The target is a PfkB family carbohydrate kinase from Helicobacter pylori.

Target sequence: MKKILVIGDLIADYYLWGRSERLSPEAPVPVLEVQRESKNLGGAANVANNLISLKAKVFLCGVVGDDLEGEHFINALKARNIDTSGILTDKTRCTTLKTRIIAQNQQIVRVDKEIKDPLNADLRKKLLDFFTEKIQEIDGVILSDYNKGVLDFELTQAMIALANQHHKL

Starting minibinder: MKIIMHYAHDDMTPEENAELHKERAREQGYEILSERRDGDAIVIEARKKNDDGSYATIEMRVE

This is the structural model for those sequences.
């Protein structure tokens, strides 16, 4: 069984499907009558989820906010047997959430709730420390960059250098 | 162990994203070995010579 470490931007993908048959009396905008909704594991979590389906042992690293969405996201990952011990909570950001609103099978709007600021030094160090510990027992590394602030240049280069030192290539 | 760099920026096309990351890789000393399509992804292989004469290779997957 291959052990894969996936590191990157964690994204909660939220979908609202419904019908839009009238305009709001409050403003010239459509009203959506929601008929179905779902939450999916996005970003680096989608990569991890696909690897679980391929019967790999998966460790997922990244950052969530100190919010209900982050808690729900981690619980969903655990339910898929993804190791979440490398997921840190950043109290200065929200969990990245992309909400897609779809009426009659057409995406009407996407609402993004995110903070793309680079990680503070403490969180960057914690991610790198986890990577350094895990690199000794894993068979592969995926750095999954969605441009959401987790994988900056310095961190990425340090991780590549560590992987090369262990002659895992 | 294989290192995969996965890039999925939604503010540019996959082709634009691939060109950006090839340029950045070259700036870091990587030589681009190949580029191919794999479904919706552009897959790029690159290598860099280490100080000891060995090669580090990476795969970049861009979508």
């Amino acid at each position: 069984m291959k052990k894969i470490l996936v590191i990157g931007d964690l994204i909660a993908d939220y979908y609202l499907w419904g019908r839009s048959e009238r305009l709001s009396p409050e403003a010239p905008v459509p009203v959506l009558e929601v008929q179905r909704e779902s939450k999916n594991l996005g970003g680096a979590a989608n990569v991890a989820n696909n690897l679980i389906s391929l019967k790999a042992k998966v460790f997922l690293c990244g950052v969530v906010g100190d919010d209900l969405e982050g808690e729900h996201f981690i619980n969903a990952l655990k339910a898929r047997n993804i190791d979440t011990s490398g997921i840190l909570t950043d109290k200065t950001r929200c969990t990245t959430l992309k909400t897609r609103i779809i009426a009659q099978n057409q995406q009407i709007v996407r609402v993004d709730k995110e903070i793309k600021d680079p990680l503070n030094a403490d969180l960057r160090k914690k991610l790198l420390d986890f990577f350094t510990e895990k690199i000794q027992e894993i068979d592969g590394v995926i750095l999954s960059d969605y441009n959401k602030g987790v994988l900056d240049f310095e961190l990425t280069q340090a991780m590549i250098a560590l992987a090369n030192q262990h002659h895992k290539l | 162990m294989k290192i995969i760099m996965h890039y999925a920026h939604d503010d540019m096309t996959p082709e634009e994203n691939a060109e950006l990351h090839k340029e950045r890789a070259r700036e870091q000393g990587y030589e681009i070995l190949s580029e191919r399509r794999d479904g919706d992804a552009i897959v790029i292989e690159a290598r860099k010579k280490n100080d000891d004469g060995s090669y580090a290779t990476i795969e970049m997957r861009v979508e």

All structures and binding changes here are computed for each mutant, not measured.

Q: With the starting binder as the reference, what does K2→E/D10→K do?

A: Predicted affinity decreases. In the binder's first strand, E2 keeps the backbone hydrogen bond to target V141 and adds one to D139. In the loop after that strand, D10 formed salt bridges with target K98 and R110, whereas K10 finds no stable partner, and neighbouring H9 loses its packing. Placing a positive charge against a positive patch is the likelier cause, though the swaps are not separated.

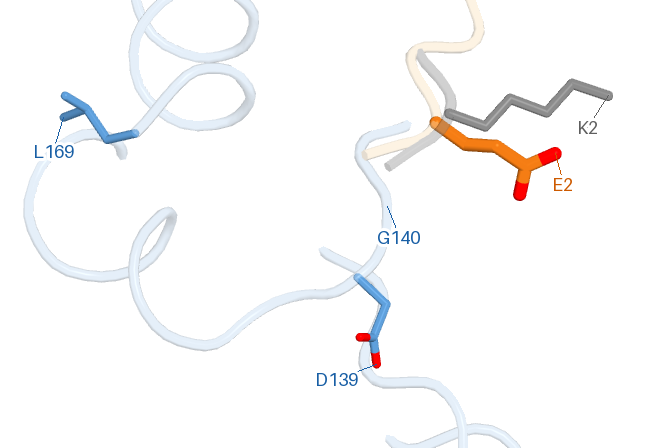
K2→E near target D139, G140 and L169, with the old side chain gray, the new one orange and target residues blue. The close-ups each come from a single predicted structure, whose polar contacts are dashed; the discussion ignores those that don't recur across predictions.

Q: How does M5→L/Q28→Y fare?

A: The predicted effect is positive, and this mutant becomes the reference. On the first strand, L5 keeps methionine's contacts with target L143 and I160 and adds T156. On the binder's helix, Y28 packs against target F153, as glutamine did, and also Q157, to which binder Y30 now hydrogen-bonds. Fuller coverage of this largely nonpolar surface probably helps, but neither swap can take sole credit.

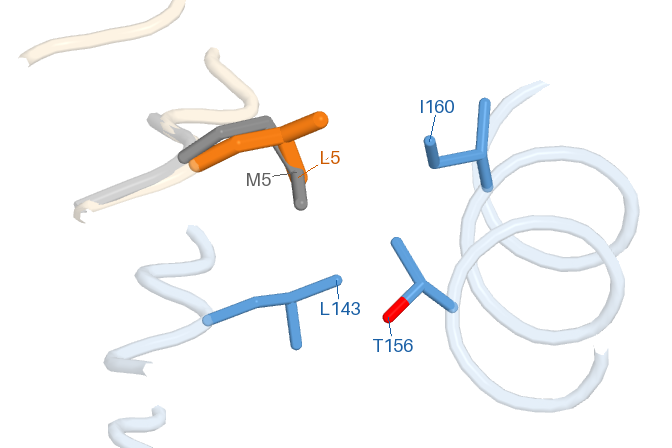
M5→L beside target L143, T156 and I160.

Q: What follows from H9→Y in the binder's loop?

A: Predicted affinity increases, so Y9 joins the reference. Tyrosine retains histidine's hydrogen bond to target D145 and its packing on Y146 and N147, and now rests against D145 too. Binder D10 gains a salt bridge to target K148, while also approaching the like-charged D112. The larger ring may seat the loop more snugly.

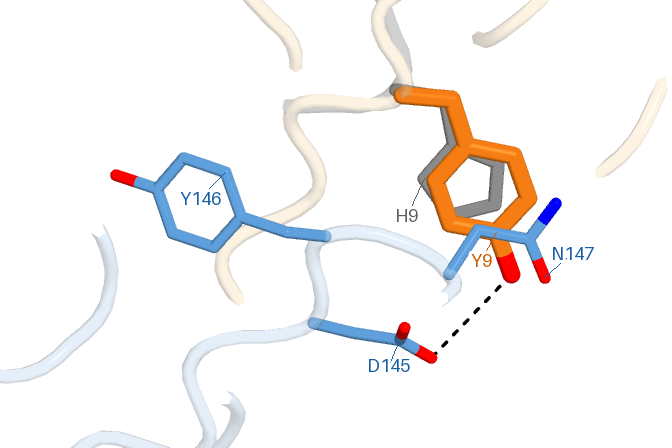
H9→Y beside target D145, Y146 and N147.

Q: What about D10→E/A56→I?

A: The predicted effect is neutral, and the reference stays. E10 still pairs with target K98 and R110 and lies near D112, but loses K148. On the binder's fourth strand, A56 only grazed target N164, while I56 packs against it and I160. The swaps could offset each other, or both could matter little.

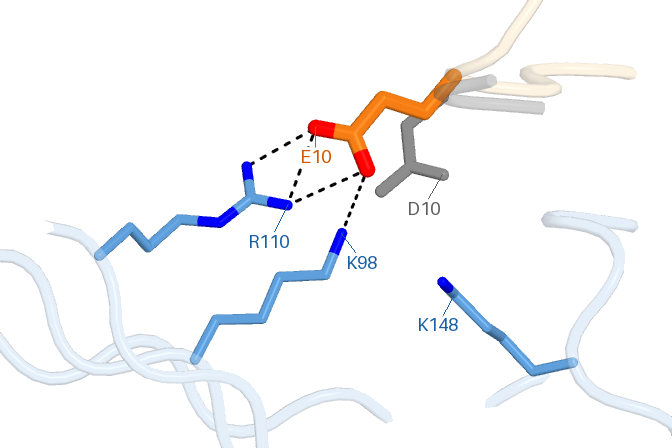
D10→E with target K98, R110 and K148.

Q: Does N50→D, on the binder's third strand, change anything?

A: Predicted affinity holds steady, so the swap is dropped. A glancing contact with target K168 becomes a salt bridge. Water competes for exposed charges, which may explain why the new pair earns nothing.

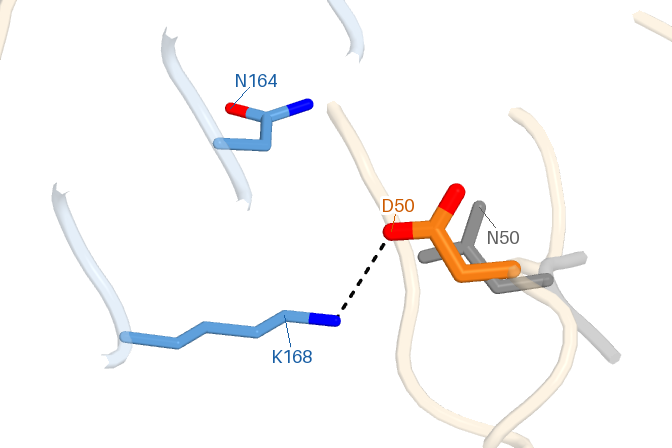
N50→D near target N164 and K168.

Q: What happens with H6→I in the first strand?

A: There is no real predicted change, and H6 stays. Isoleucine gives up the hydrogen bond to target S144 and the packing on Y146, still touches S144, and reaches V47 and I142. The backbone bonds to target L143 and D145 survive, so this looks like an even trade of polar for nonpolar contact.

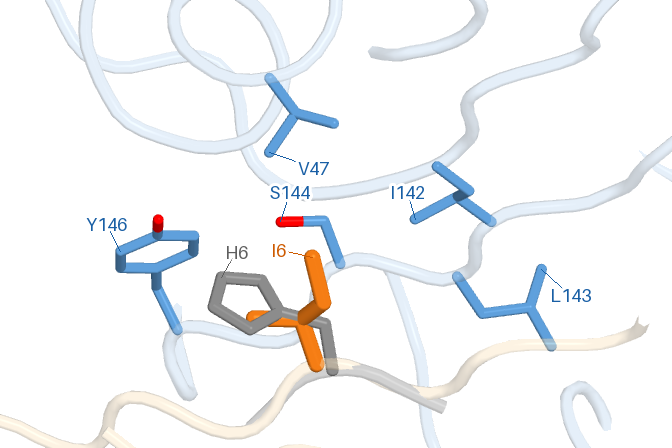
H6→I among target V47, I142, L143, S144 and Y146.

Q: How do the acidic swaps behave together, in D10→E/N50→D?

A: Their predicted effect is negligible, and neither is kept. D50 again pairs with target K168. E10 holds target K98 and R110 but leaves both the attractive K148 and the repulsive D112.

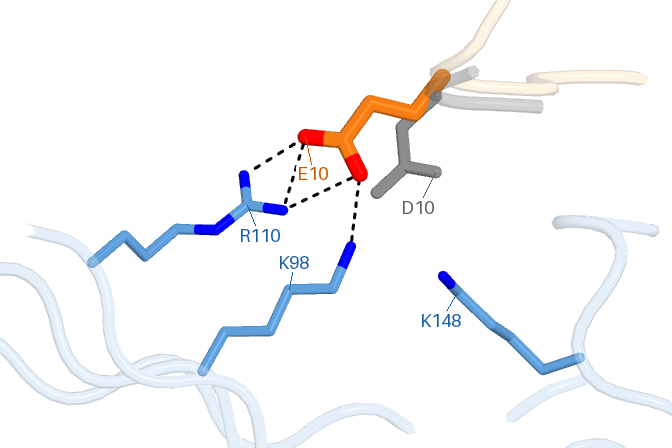
D10→E facing target K98, R110 and K148.

Q: And D10→E alone?

A: Predicted affinity is essentially unchanged, leaving D10 in place. The bridges to target K98 and R110 again persist, while the K148 and D112 contacts go. Negative charge appears to matter more here than side-chain length.

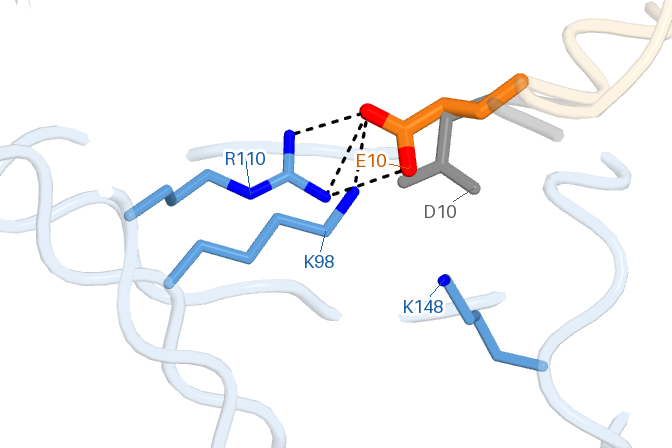
D10→E alongside target K98, R110 and K148.

Q: What is the result of L5→Y/Y28→L?

A: Predicted affinity decreases sharply, and the mutant is discarded. Y5 touches target L143 and I160 but loses T156. Where Y28 covered target F153, E154 and Q157, L28 reaches only F153, and binder Y30 also lets go of Q157. Poorer coverage of the target's helix may be responsible, though either swap could drive the loss.

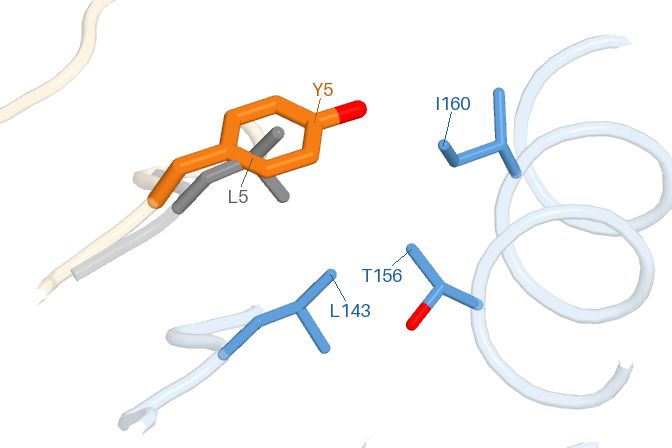
L5→Y near target L143, T156 and I160.

Q: Where does L5→K lead?

A: The predicted effect is strongly negative, so L5 remains. Leucine packed against target L143, T156 and I160, whereas lysine merely brushes these and Q157. Binder Y30 loses its hold on Q157 as well. A charged group is probably costly in this mostly nonpolar site, with no acidic partner to compensate.

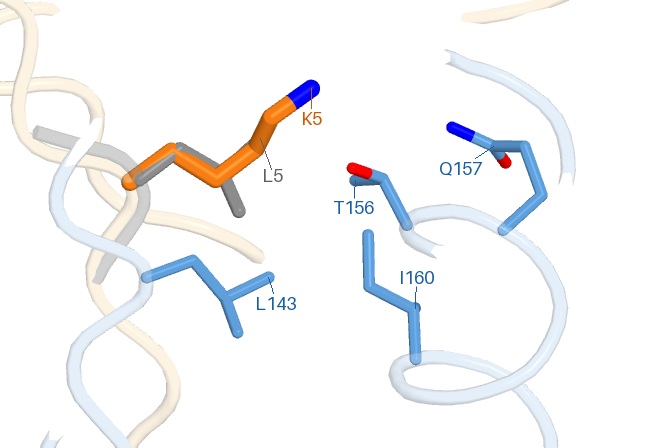
L5→K near target L143, T156, Q157 and I160.

Q: What does L5→Y/A25→F do?

A: Predicted affinity stays level, and the reference stands. This time Y5 keeps all of leucine's partners and hydrogen-bonds to target T156 and Q157. On the binder's helix, F25 packs against target F153, which alanine scarcely reached. Tyrosine can therefore fit at position 5, suggesting that the earlier L5→Y/Y28→L loss came from L28 or from the combination.

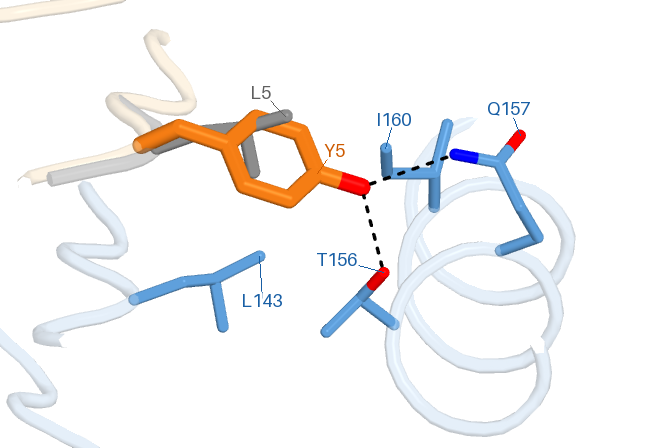
L5→Y with target L143, T156, Q157 and I160.

Q: How does T57→P, on the fourth strand, turn out?

A: The predicted effect is neutral, and T57 is retained. Neither side chain has a lasting contact with the target. Proline often disrupts strands, so this result is no assurance about folding.

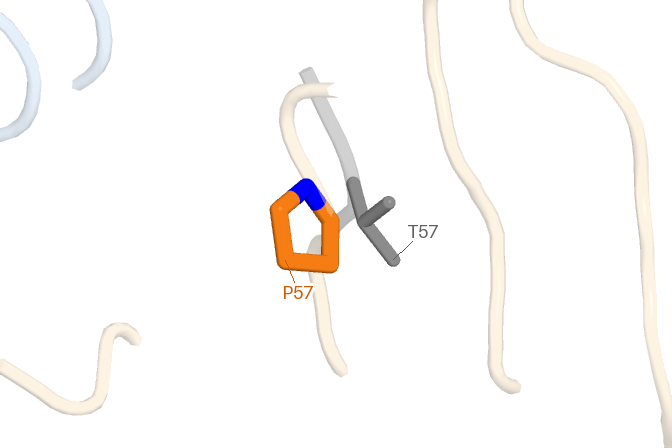
T57→P, with no target residue close enough to draw.

Q: What comes of A25→L/Y28→M in the binder's helix?

A: Predicted affinity increases, making this the reference. L25 has no steady target contact, where alanine grazed F153. M28 keeps target F153 and Q157 and exchanges E154 for the nonpolar I160. The first strand gains contacts with target A163, D139 and I142, although binder L5 loses T156 and Y30 loses Q157. Flexible methionine may let the binder settle better, but an indirect role for L25 cannot be excluded.

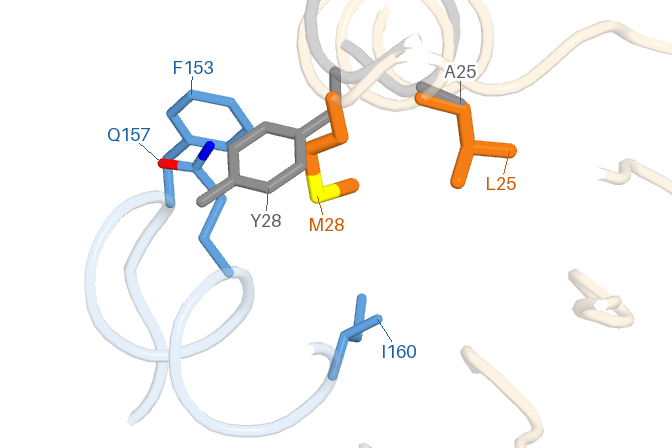
Y28→M/A25→L near target F153, Q157 and I160, with the old binder laid onto the new pose.

Q: What is the effect of A8→L in the loop?

A: Predicted affinity is about the same, so A8 stays. Both residues make a backbone hydrogen bond to target D145 and pack on Y146. The extra bulk finds no new partner.

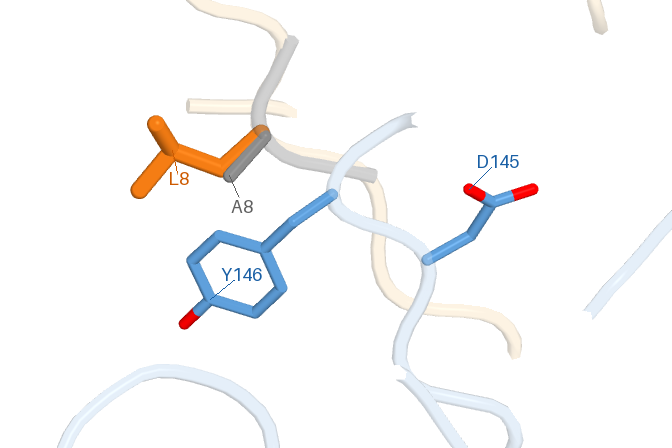
A8→L beside target D145 and Y146.

Q: How does M28→I/A56→L compare?

A: The predicted effect is neutral, and neither swap is adopted. I28 keeps target F153 and Q157 but falls short of I160. L56 packs on target I160 and N164, improving on alanine's faint touch of N164. Nearby, binder I3 replaces I58 against I160, and N50 replaces Y30 in bonding to N164. Contacts seem to be redistributed with no net gain.

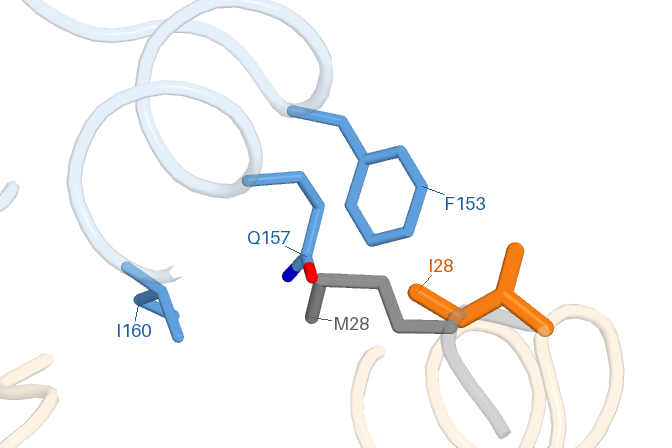
M28→I near target F153, Q157 and I160.

Q: What happens with H21→R/M28→Q?

A: Predicted affinity decreases, and the reference is unchanged. Position 21, on the binder's helix, has no steady target contact before or after. Q28 trades methionine's packing on target F153, Q157 and I160 for a hydrogen bond to Q157. Binder R24, Y30 and I58 also lose their contacts with target F153, N164 and I160, respectively. The polar swap at 28 is the likelier cause.

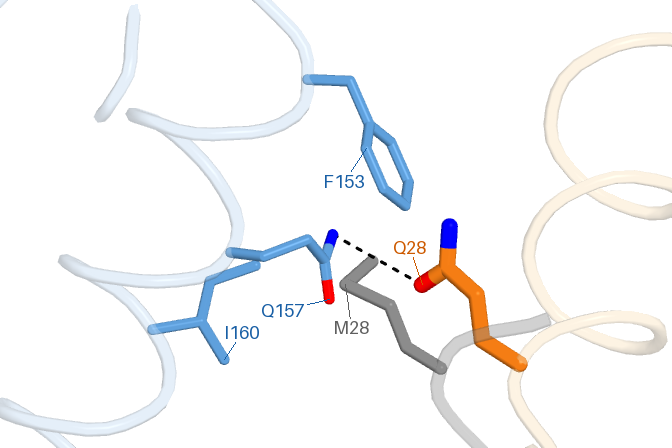
M28→Q beside target F153, Q157 and I160.

Q: And M1→Q/Y9→K?

A: The predicted effect is negative, so both are dropped. At the binder's N-terminus, M1 lay against nonpolar target I135, I138 and A163, while Q1 touches I135 and D139. K9 keeps only target N147, losing tyrosine's hydrogen bond to D145 and its packing on D145 and Y146. Either loss could explain the result.

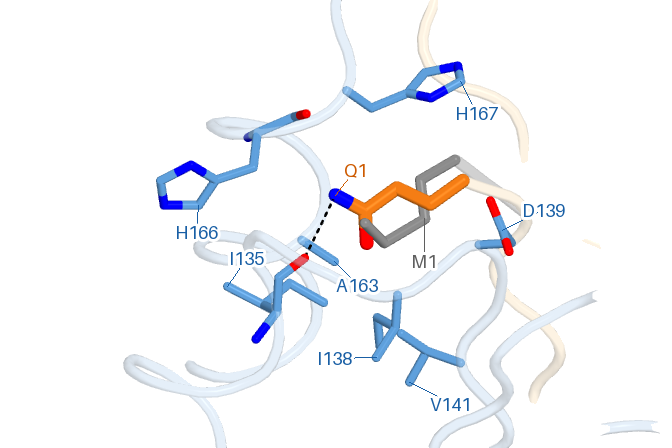
M1→Q among target I135, I138, D139, V141, A163, H166 and H167.

Q: Does A8→E make a difference?

A: Predicted affinity hardly moves, and alanine is kept. E8 preserves the backbone bond to target D145 and the packing on Y146, though binder M1 slips off target I138. As with leucine, the tolerance suggests that position 8 works mainly through its backbone.

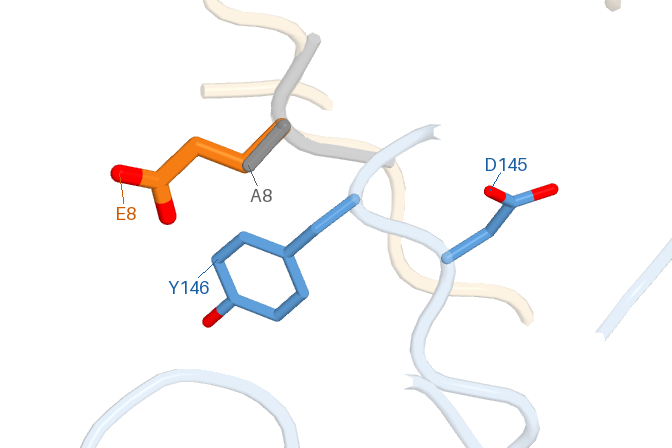
A8→E beside target D145 and Y146.

Q: What does M28→Q do on its own?

A: Predicted affinity decreases, so M28 stays. Glutamine packs on target F153 and Q157 but misses I160, and binder Y30 loses its hydrogen bond to target N164. The swap is thus unfavorable without H21→R, plausibly because an amide suits this greasy surface less well than methionine.

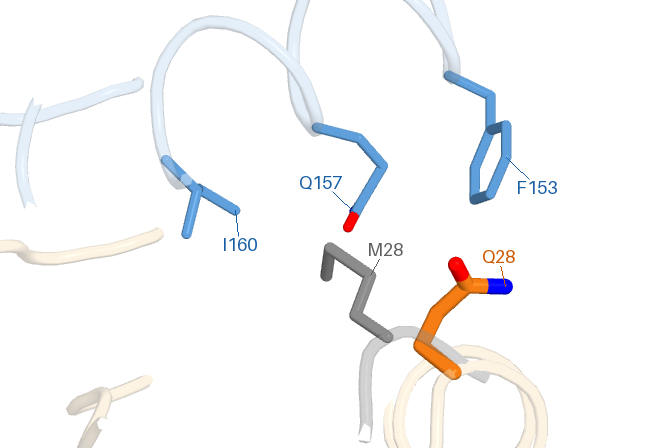
M28→Q against target F153, Q157 and I160.

The best design overall is the reference carrying M5→L/H9→Y/A25→L/Q28→M. Its predicted affinity is far higher than the starting binder's, and its interface is modelled with confidence.

Final sequence: MKIILHYAYDDMTPEENAELHKERLREMGYEILSERRDGDAIVIEARKKNDDGSYATIEMRVE

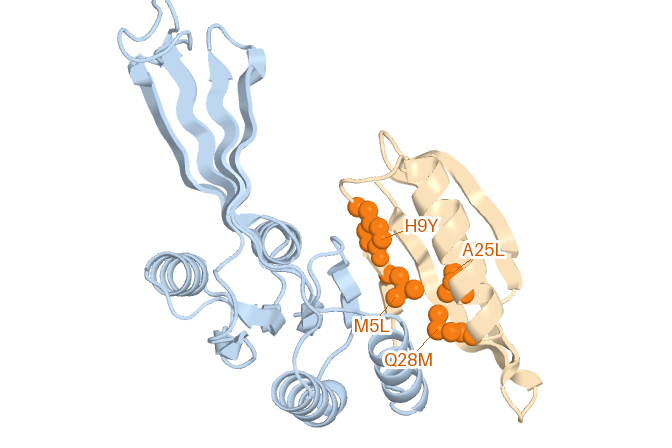
The whole final complex, with the target pale blue, the binder pale orange and side chains that differ from the start as orange spheres.

For this target, the predictions favor a binder strand whose backbone, at positions 2, 4, 6 and 8, pairs with the target from D139 to D145. The loop that follows does best with tyrosine at 9, against target D145, Y146 and N147, and either acidic residue at 10, facing K98 and R110. Against the nonpolar surface of target L143, F153 and I160, they favor leucine at 5 and methionine at 28, the latter introduced together with L25. Methionine at 1 suits the patch of target I135, I138 and A163.

The clearest things to avoid are lysine at 5 and glutamine in place of M28. Lysine at 9 or 10, glutamine at 1 and leucine at 28 are also suspect, though each was seen only alongside another swap. Positions 6 and 8 tolerate the alternatives tried, while a salt bridge from 50 or more bulk at 56 brings no predicted gain.